Biochemist: The target is the heme-degrading monooxygenase HmoA from Pseudonocardiaceae.

Target sequence: MDQNAGQDDGVTFINIFEIAREDVETFKVGWQQLAAIMAAAAGFRGAQLHEAVNDEARFQLVNIARWDSEQAWRDASTNPAMREAATRFGSDPSAPRPAQFPGLYRPTVAFTPES

Starting minibinder: EEELSEEEREERERERRTERLLDELERQLRELKREVYREATGSRAETRRRLQDALQKRIRDFFKKHNLSGDFYYFFLIFTMVRLLQ

In silico complex, binder last:
């Protein structure tokens, strides 16, 4: 009988971006600046932005973040600091606005190497 | 005692403009939510997916129309969806 990951494994936030290859580097710069605000939040465990290895993937960027709980993620995501940052940084028409497909997940079935 | 440079005054005006725009956007998003639920004919899950898509499109179009920073678009989207999809 296998066991699911423990009940305290936290949650995984995944956001998938449909973005043109030529916009990826600009997006990464902006992402790092704003991710720092999220990183100060209680319950944040880490985030990694993943870049497609070539231009064949429809979704050129994927963010994978780990949080202590769904509530920790919700609290951080509704923190007014994000809106305040938007008002301070103003308009930058060169920054891309990709379509996003966010979701919040729990670990479930896993397969590991046998050796 | 307090004398703002021309540059500082311009910056404060841009911040106030952005804040007013975001207030207007939130007003539009709440109305959009009411419209989607008023016209809903499918399951709850289907209606939520439609709302999520509609919210993203409206926010994206609004940020583009008003030259709001794309750097904050993706975090603002999450912020708004969590508040409106609860």
């Amino acid at each position: 009988m296998d066991q699911n990951a423990g009940q305290d494994d936290g949650v995984t936030f995944i956001n998938i971006f449909e973005i043109a290859r030529e916009d990826v580097e600009t997006f990464k710069v902006g992402w790092q600046q704003l991710a720092a605000i999220m990183a100060a939040a209680a319950g944040f465990r880490g985030a990694q932005l993943h870049e497609a290895v070539n231009d064949e993937a429809r979704f050129q960027l994927v963010n994978i973040a780990r949080w202590d709980s769904e509530q920790a993620w919700r609290d951080a995501s509704t923190n007014p600091a994000m809106r305040e940052a938007a008002t301070r940084f103003g308009s930058d028409p060169s920054a891309p606005r990709p379509a996003q497909f966010p979701g919040l997940y729990r670990p479930t079935v896993a397969f590991t190497p046998e050796s | 005692e307090e004398e703002l440079s021309e540059e500082e005054r311009e910056e404060r005006e841009r911040e106030r403009r952005t804040e007013r725009l975001l207030d207007e956007l939130e007003r539009q998003l709440r109305e959009l939510k009411r419209e989607v639920y008023r016209e809903a004919t499918g399951s709850r899950a289907e209606t939520r997916r439609r709302l999520q898509d509609a919210l993203q499109k409206r926010i994206r179009d609004f940020f583009k129309k008003h030259n709001l920073s794309g750097d904050f678009y993706y975090f603002f989207l999450i912020f708004t969806m969590v508040r409106l999809l609860q």

Structural biologist: All the structures and binding effects here are computed predictions, not measurements.

Biochemist: What does F72→L do in the binder's third helix?

Structural biologist: It comes out about level in the prediction, so the starting design remains our template, the best so far. Phenylalanine rests against target L34, A86 and F89. Leucine keeps A86 and trades the others for T87, apparently an even exchange.

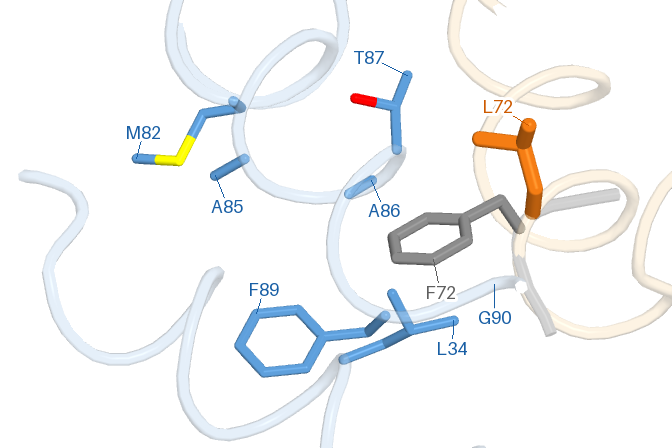
F72→L near target L34, A86, T87 and F89, with the old side chain gray, the new one orange and target residues blue. Here and below, any dashes link polar atoms that lie close in one sampled model; only those that persist from model to model count as bonds in the text.

Biochemist: And a polar side chain there, F72→Q?

Structural biologist: That variant comes out behind and is dropped. Glutamine hydrogen-bonds to the backbone of target T87 and F89 but leaves L34 and A86. Those bonds probably don't repay the loss of nonpolar contact.

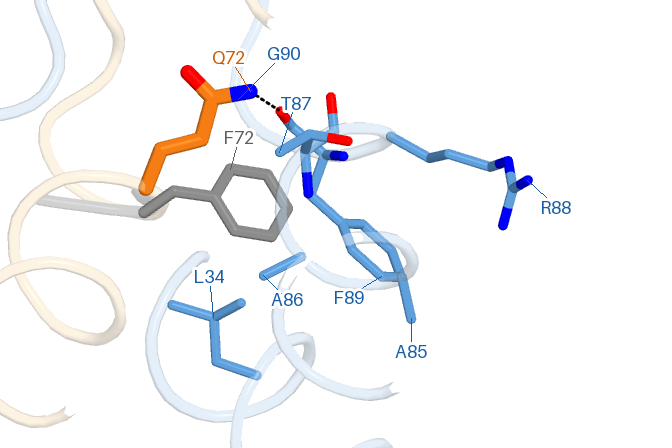
F72→Q beside target L34, A86, T87 and F89.

Biochemist: What about I78→Q, farther along that helix?

Structural biologist: In the prediction it comes out ahead, and becomes the template. Isoleucine touches target F13, W73 and P102, whereas glutamine keeps only F13. Nearby, binder F75 gains contact with target R83 and A86, so the helix may settle better, though the contacts at 78 don't themselves explain the gain.

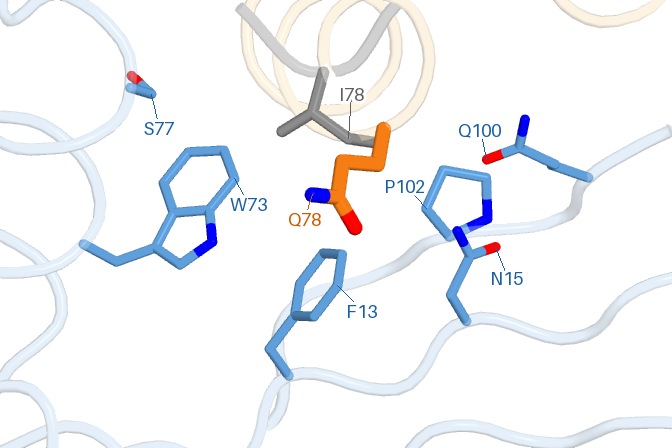
I78→Q among target F13, N15, W73 and P102.

Biochemist: How do G70→S, Y73→I and F79→P fare together in helix 3?

Structural biologist: They come out far behind, with no reliable placement on the target. In the template, binder Y73 lies against target R97 and P98 and hydrogen-bonds to the P98 backbone, while binder F79 meets target M38, W73 and S77. Removing both rings and putting proline into a helix could each hurt, but the effects can't be separated.

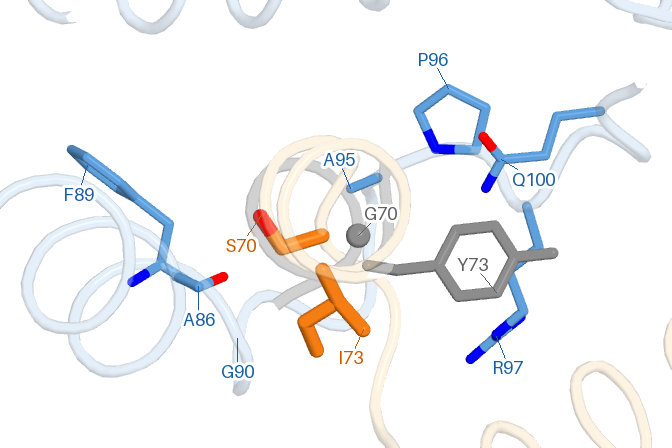
G70→S and Y73→I near target A95, P96 and R97.

Biochemist: Take F63→Y in helix 2, with N67→E in the following loop and Q86→M at the C-terminus.

Structural biologist: Again far behind, and the binding geometry is uncertain. In the template, binder F63 only grazes target R97, binder N67 touches target P93, and binder Q86 hydrogen-bonds with target R74 and L104. Methionine lacks the amide for bonding to the L104 backbone, which is one possible cost.

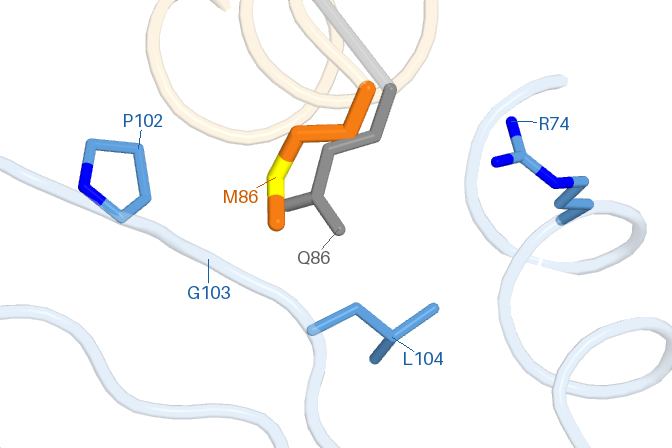
Q86→M, with the variant laid onto the earlier design's pose, near target R74 and L104.

Biochemist: What happens with E19→L and E26→R in helix 1, plus Q56→V in helix 2?

Structural biologist: The prediction has this variant far behind. Both glutamates lose salt bridges to target R83, and the new arginine puts a positive charge beside it. Valine also gives up the glutamine's contact with target A99 and Q100, including a hydrogen bond to the backbone. Either region could be responsible.

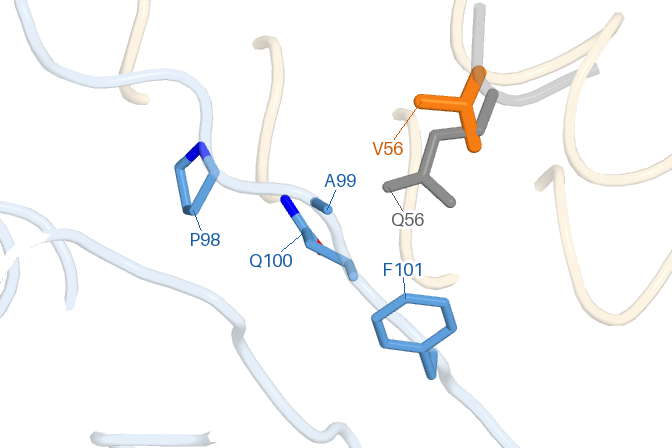
Q56→V alongside target A99, Q100 and F101.

Biochemist: And L51→F in helix 2, with Y74→T and L77→T in helix 3?

Structural biologist: They come out roughly even, so the template stays. Binder position 51 makes no lasting contact either way. Threonine 74 keeps target F17 and F27 but loses L34 and the hydrogen bond to W31, while threonine 77 still touches target Q100. Binder Q78 gains a hydrogen bond to target N15, perhaps compensating.

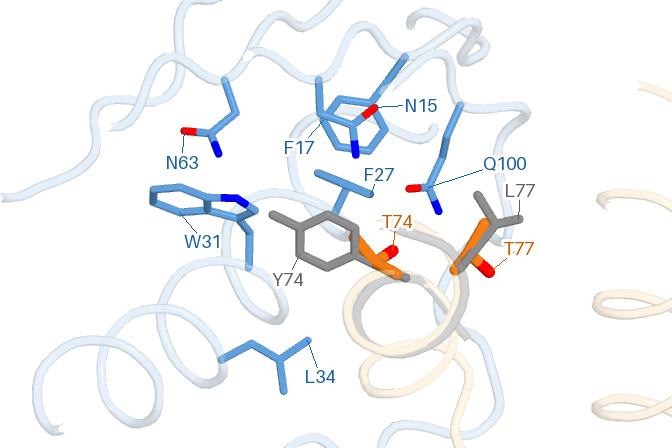
Y74→T and L77→T near target F17, F27, W31 and Q100.

Biochemist: What does F72→L do now that the template carries Q78?

Structural biologist: It comes out far ahead in the prediction and is carried forward. Here phenylalanine touches target R83, A86 and T87, and leucine keeps just A86 and T87. No new contact explains the gain. Since this substitution was neutral earlier, Q78 may seat the helix so that a smaller nonpolar side chain fits better.

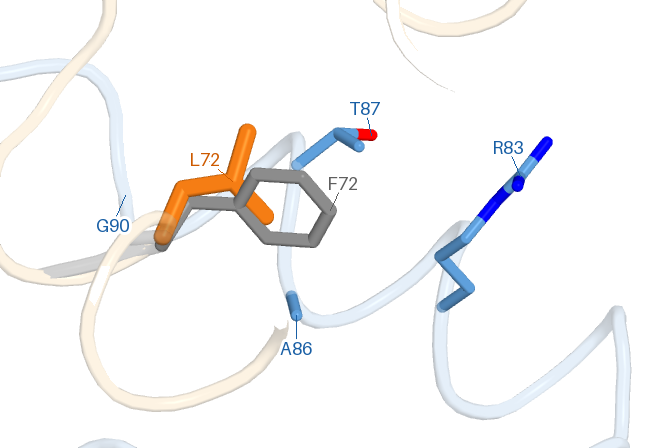
F72→L against target R83, A86 and T87.

Biochemist: How about D71→V, next door?

Structural biologist: The result is about a tie, and aspartate stays. It only skims the target, whereas valine sits against target G30, Q33 and F89. Binder Q86 loses its hydrogen bond to target L104, though, which may offset the added packing.

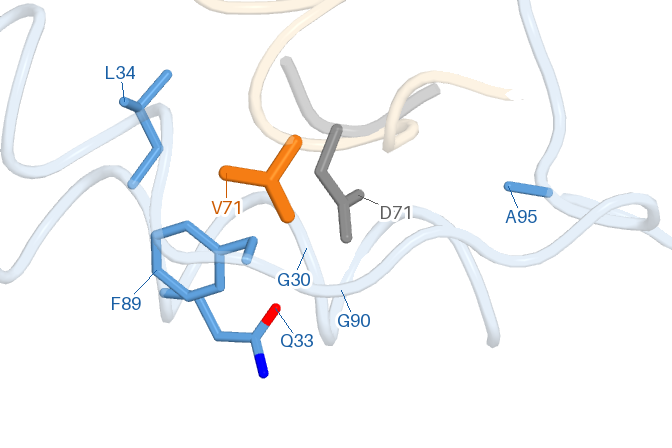
D71→V near target G30, Q33 and F89.

Biochemist: And F79→T, later in helix 3?

Structural biologist: Threonine comes out behind. The phenyl ring spans target M38, W73 and S77, while threonine reaches only S77. New hydrogen bonds elsewhere apparently can't make up for leaving the methionine and tryptophan.

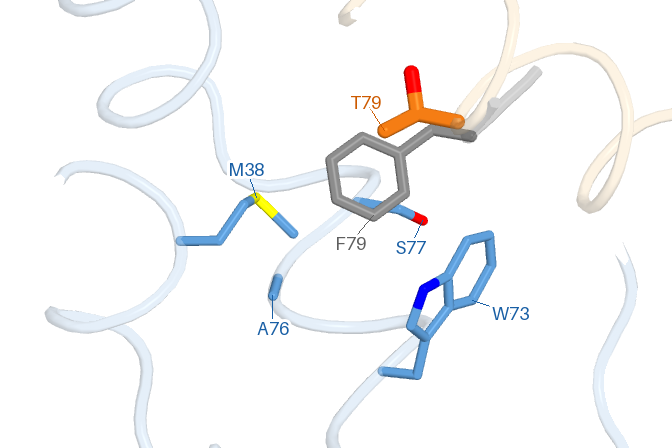
F79→T facing target M38, W73 and S77.

Biochemist: Suppose the binder takes F63→W, L68→D in the loop, and F79→N.

Structural biologist: That combination comes out far behind, without a dependable model of the complex. Asparagine removes the ring that covered target M38 and W73, and aspartate might disturb the loop where binder L68's backbone bonds to target R97. The bulkier tryptophan could contribute too.

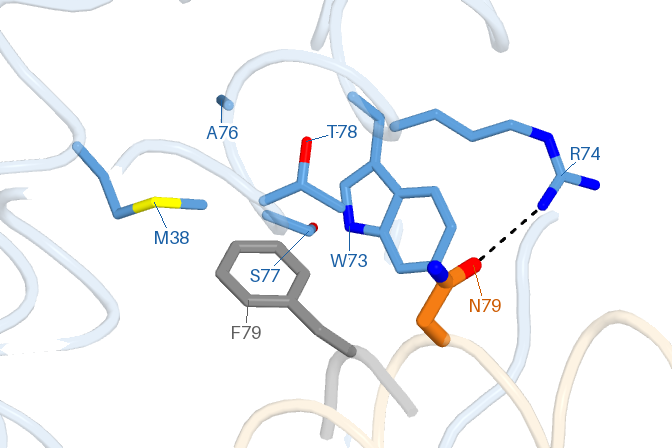
F79→N near target M38, W73, A76 and S77.

Biochemist: What about one substitution in each helix: E19→N, Q56→I and V82→W?

Structural biologist: These also come out far behind in the prediction. Asparagine 19 hydrogen-bonds to target R83, but isoleucine 56 loses hold of target A99 and Q100. Tryptophan 82 keeps target W73 and L104 while losing P102 and G103, and binder Y73 parts from target P98. I suspect the looser fit along this stretch of target, without blaming any one substitution.

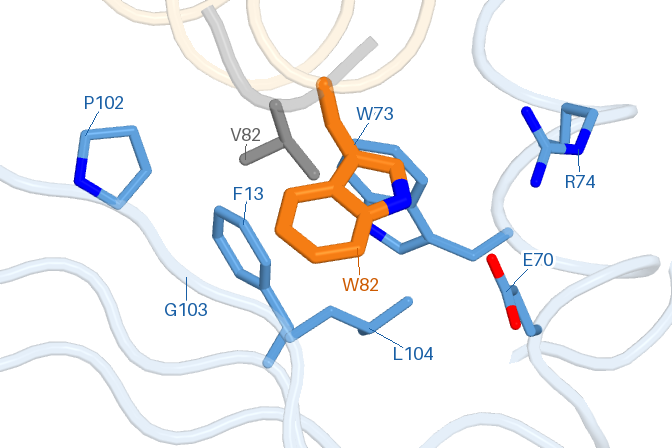
V82→W among target W73, P102, G103 and L104.

Biochemist: How does Q56→N fare alongside Y74→T and L77→T?

Structural biologist: The variant comes out ahead, and all three enter the template. Unlike valine or isoleucine, asparagine preserves contact with target A99 and the hydrogen bond to the Q100 backbone. Threonine 74 gives up target W31 but keeps F17, F27 and L34, and threonine 77 keeps target Q100 but not P102. Binder Q52 now reaches target F101, and binder F79 adds target A76. Shorter side chains may let the helices nestle closer, but the credit belongs to the set.

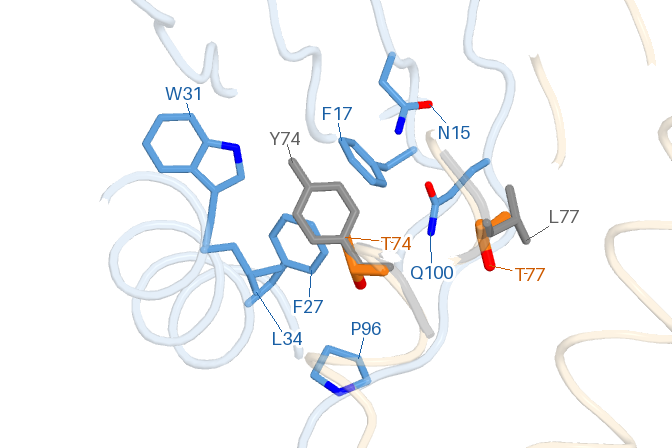
Y74→T and L77→T beside target F17, F27, L34 and Q100.

Biochemist: And E19→D, D53→E and D71→P, again across the three helices?

Structural biologist: They come out level and aren't kept. Aspartate 19 preserves the salt bridge to target R83, and binder position 53 goes from marginal contact to none that persists. Proline 71 meets target G30, Q33 and F89, while binder T74 loses target F27 and binder V82 loses target L104. Gains and losses seem to cancel.

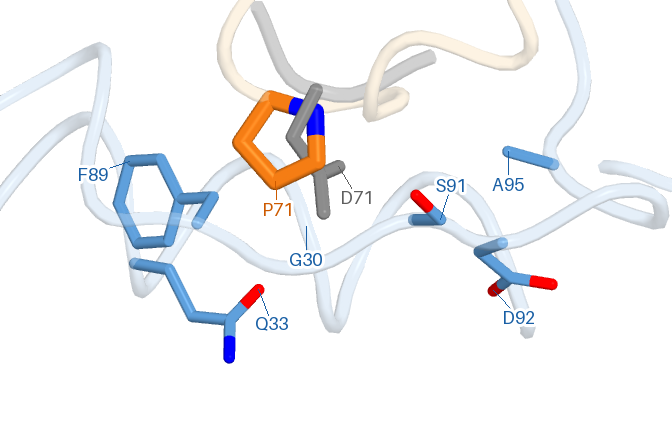
D71→P near target G30, Q33 and F89.

Biochemist: What does R60→L do in helix 2?

Structural biologist: The prediction hardly moves, so arginine stays. Both side chains lie against target R97, suggesting that this contact doesn't depend on the binder's charge there.

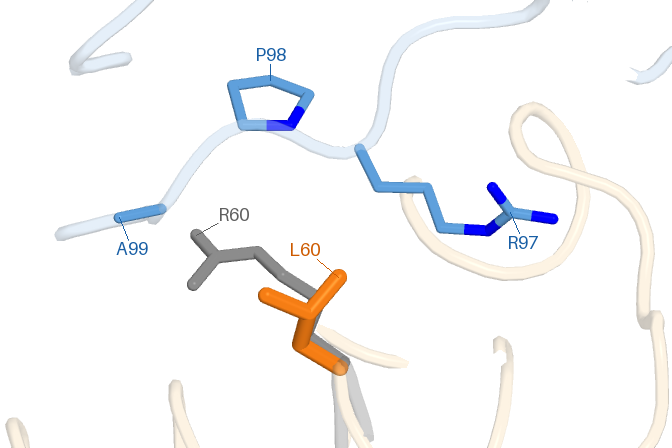
R60→L beside target R97, P98 and A99.

Biochemist: And D71→P alone?

Structural biologist: It comes out on a par with the template, which stands. As before, it gains target G30, Q33 and F89 while binder T74 and V82 each lose some contact. Proline is probably tolerated because this is the helix's first turn, where its missing backbone NH matters little.

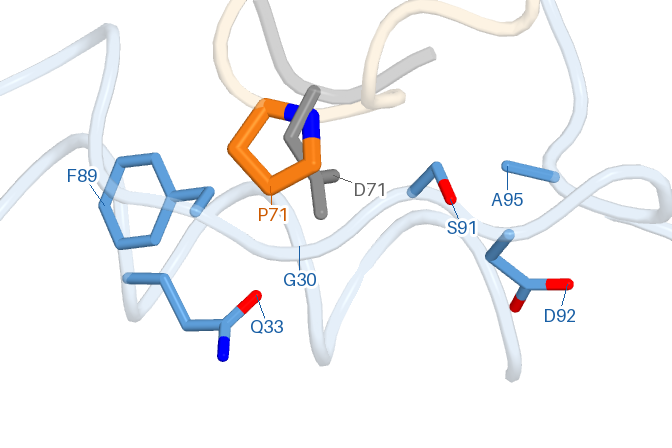
D71→P with target G30, Q33, F89 and D92.

Biochemist: What if Q78→I puts the starting residue back?

Structural biologist: Isoleucine comes out far behind. Both residues touch target F13, but the hydrogen bond from binder Q78's backbone to target Q100 disappears. Binder T74 also loses target L34, and binder F79 loses target A76. Since the lost bond involves the main chain, glutamine probably helps through how it positions the helix.

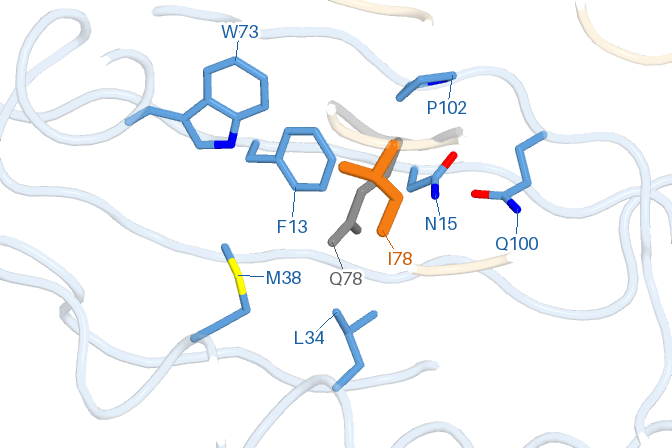
Q78→I among target F13, N15, W73 and Q100.

Biochemist: How do Q52→F and R60→I in helix 2 fare with F79→G?

Structural biologist: Together they come out behind in the prediction. Phenylalanine 52 still touches target F101, but isoleucine 60 only brushes target R97. Glycine 79 leaves target M38 and A76 and scarcely reaches W73 or S77. That missing ring is a likely contributor, given the result for F79→T alone.

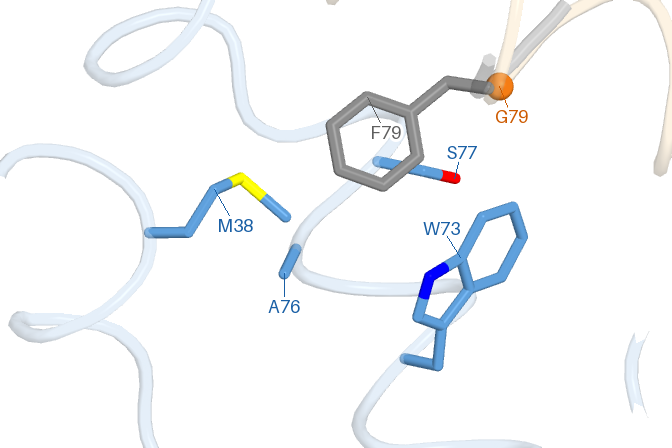
F79→G opposite target M38, W73, A76 and S77.

Biochemist: Which design is best overall?

Structural biologist: The template carrying Q56→N, F72→L, Y74→T, L77→T and I78→Q. It comes out far ahead of the start in the prediction, with a confidently modelled interface.

Final sequence: EEELSEEEREERERERRTERLLDELERQLRELKREVYREATGSRAETRRRLQDALNKRIRDFFKKHNLSGDLYTFFTQFTMVRLLQ

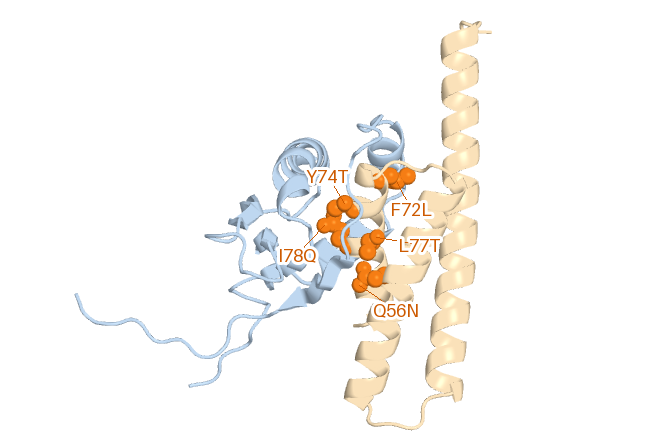
The whole final complex, with the target pale blue, the binder pale orange and side chains that differ from the start as orange spheres.

Biochemist: So what does this target want from a binder?

Structural biologist: The predictions favor an interface built around binder helix 3. The clearest preferences are glutamine at 78, leucine at 72 once that glutamine is present, and phenylalanine at 79 against target M38 and W73. Threonines suffice at binder 74 and 77. Binder Y73, F75 and V82 add packing, though none is varied alone.

On evidence from combined substitutions, the predictions also favor an amide at binder 56, bonding to the backbone of target Q100, and acidic residues at binder 19 and 26 facing target R83. Binder positions 60 and 71 are more forgiving.

They disfavor glutamine at binder 72, isoleucine at 78, and small or polar residues at 79. Branched nonpolar residues at 56, a positive charge at 26 and tryptophan at 82 also look worth avoiding, although each appears only alongside other changes.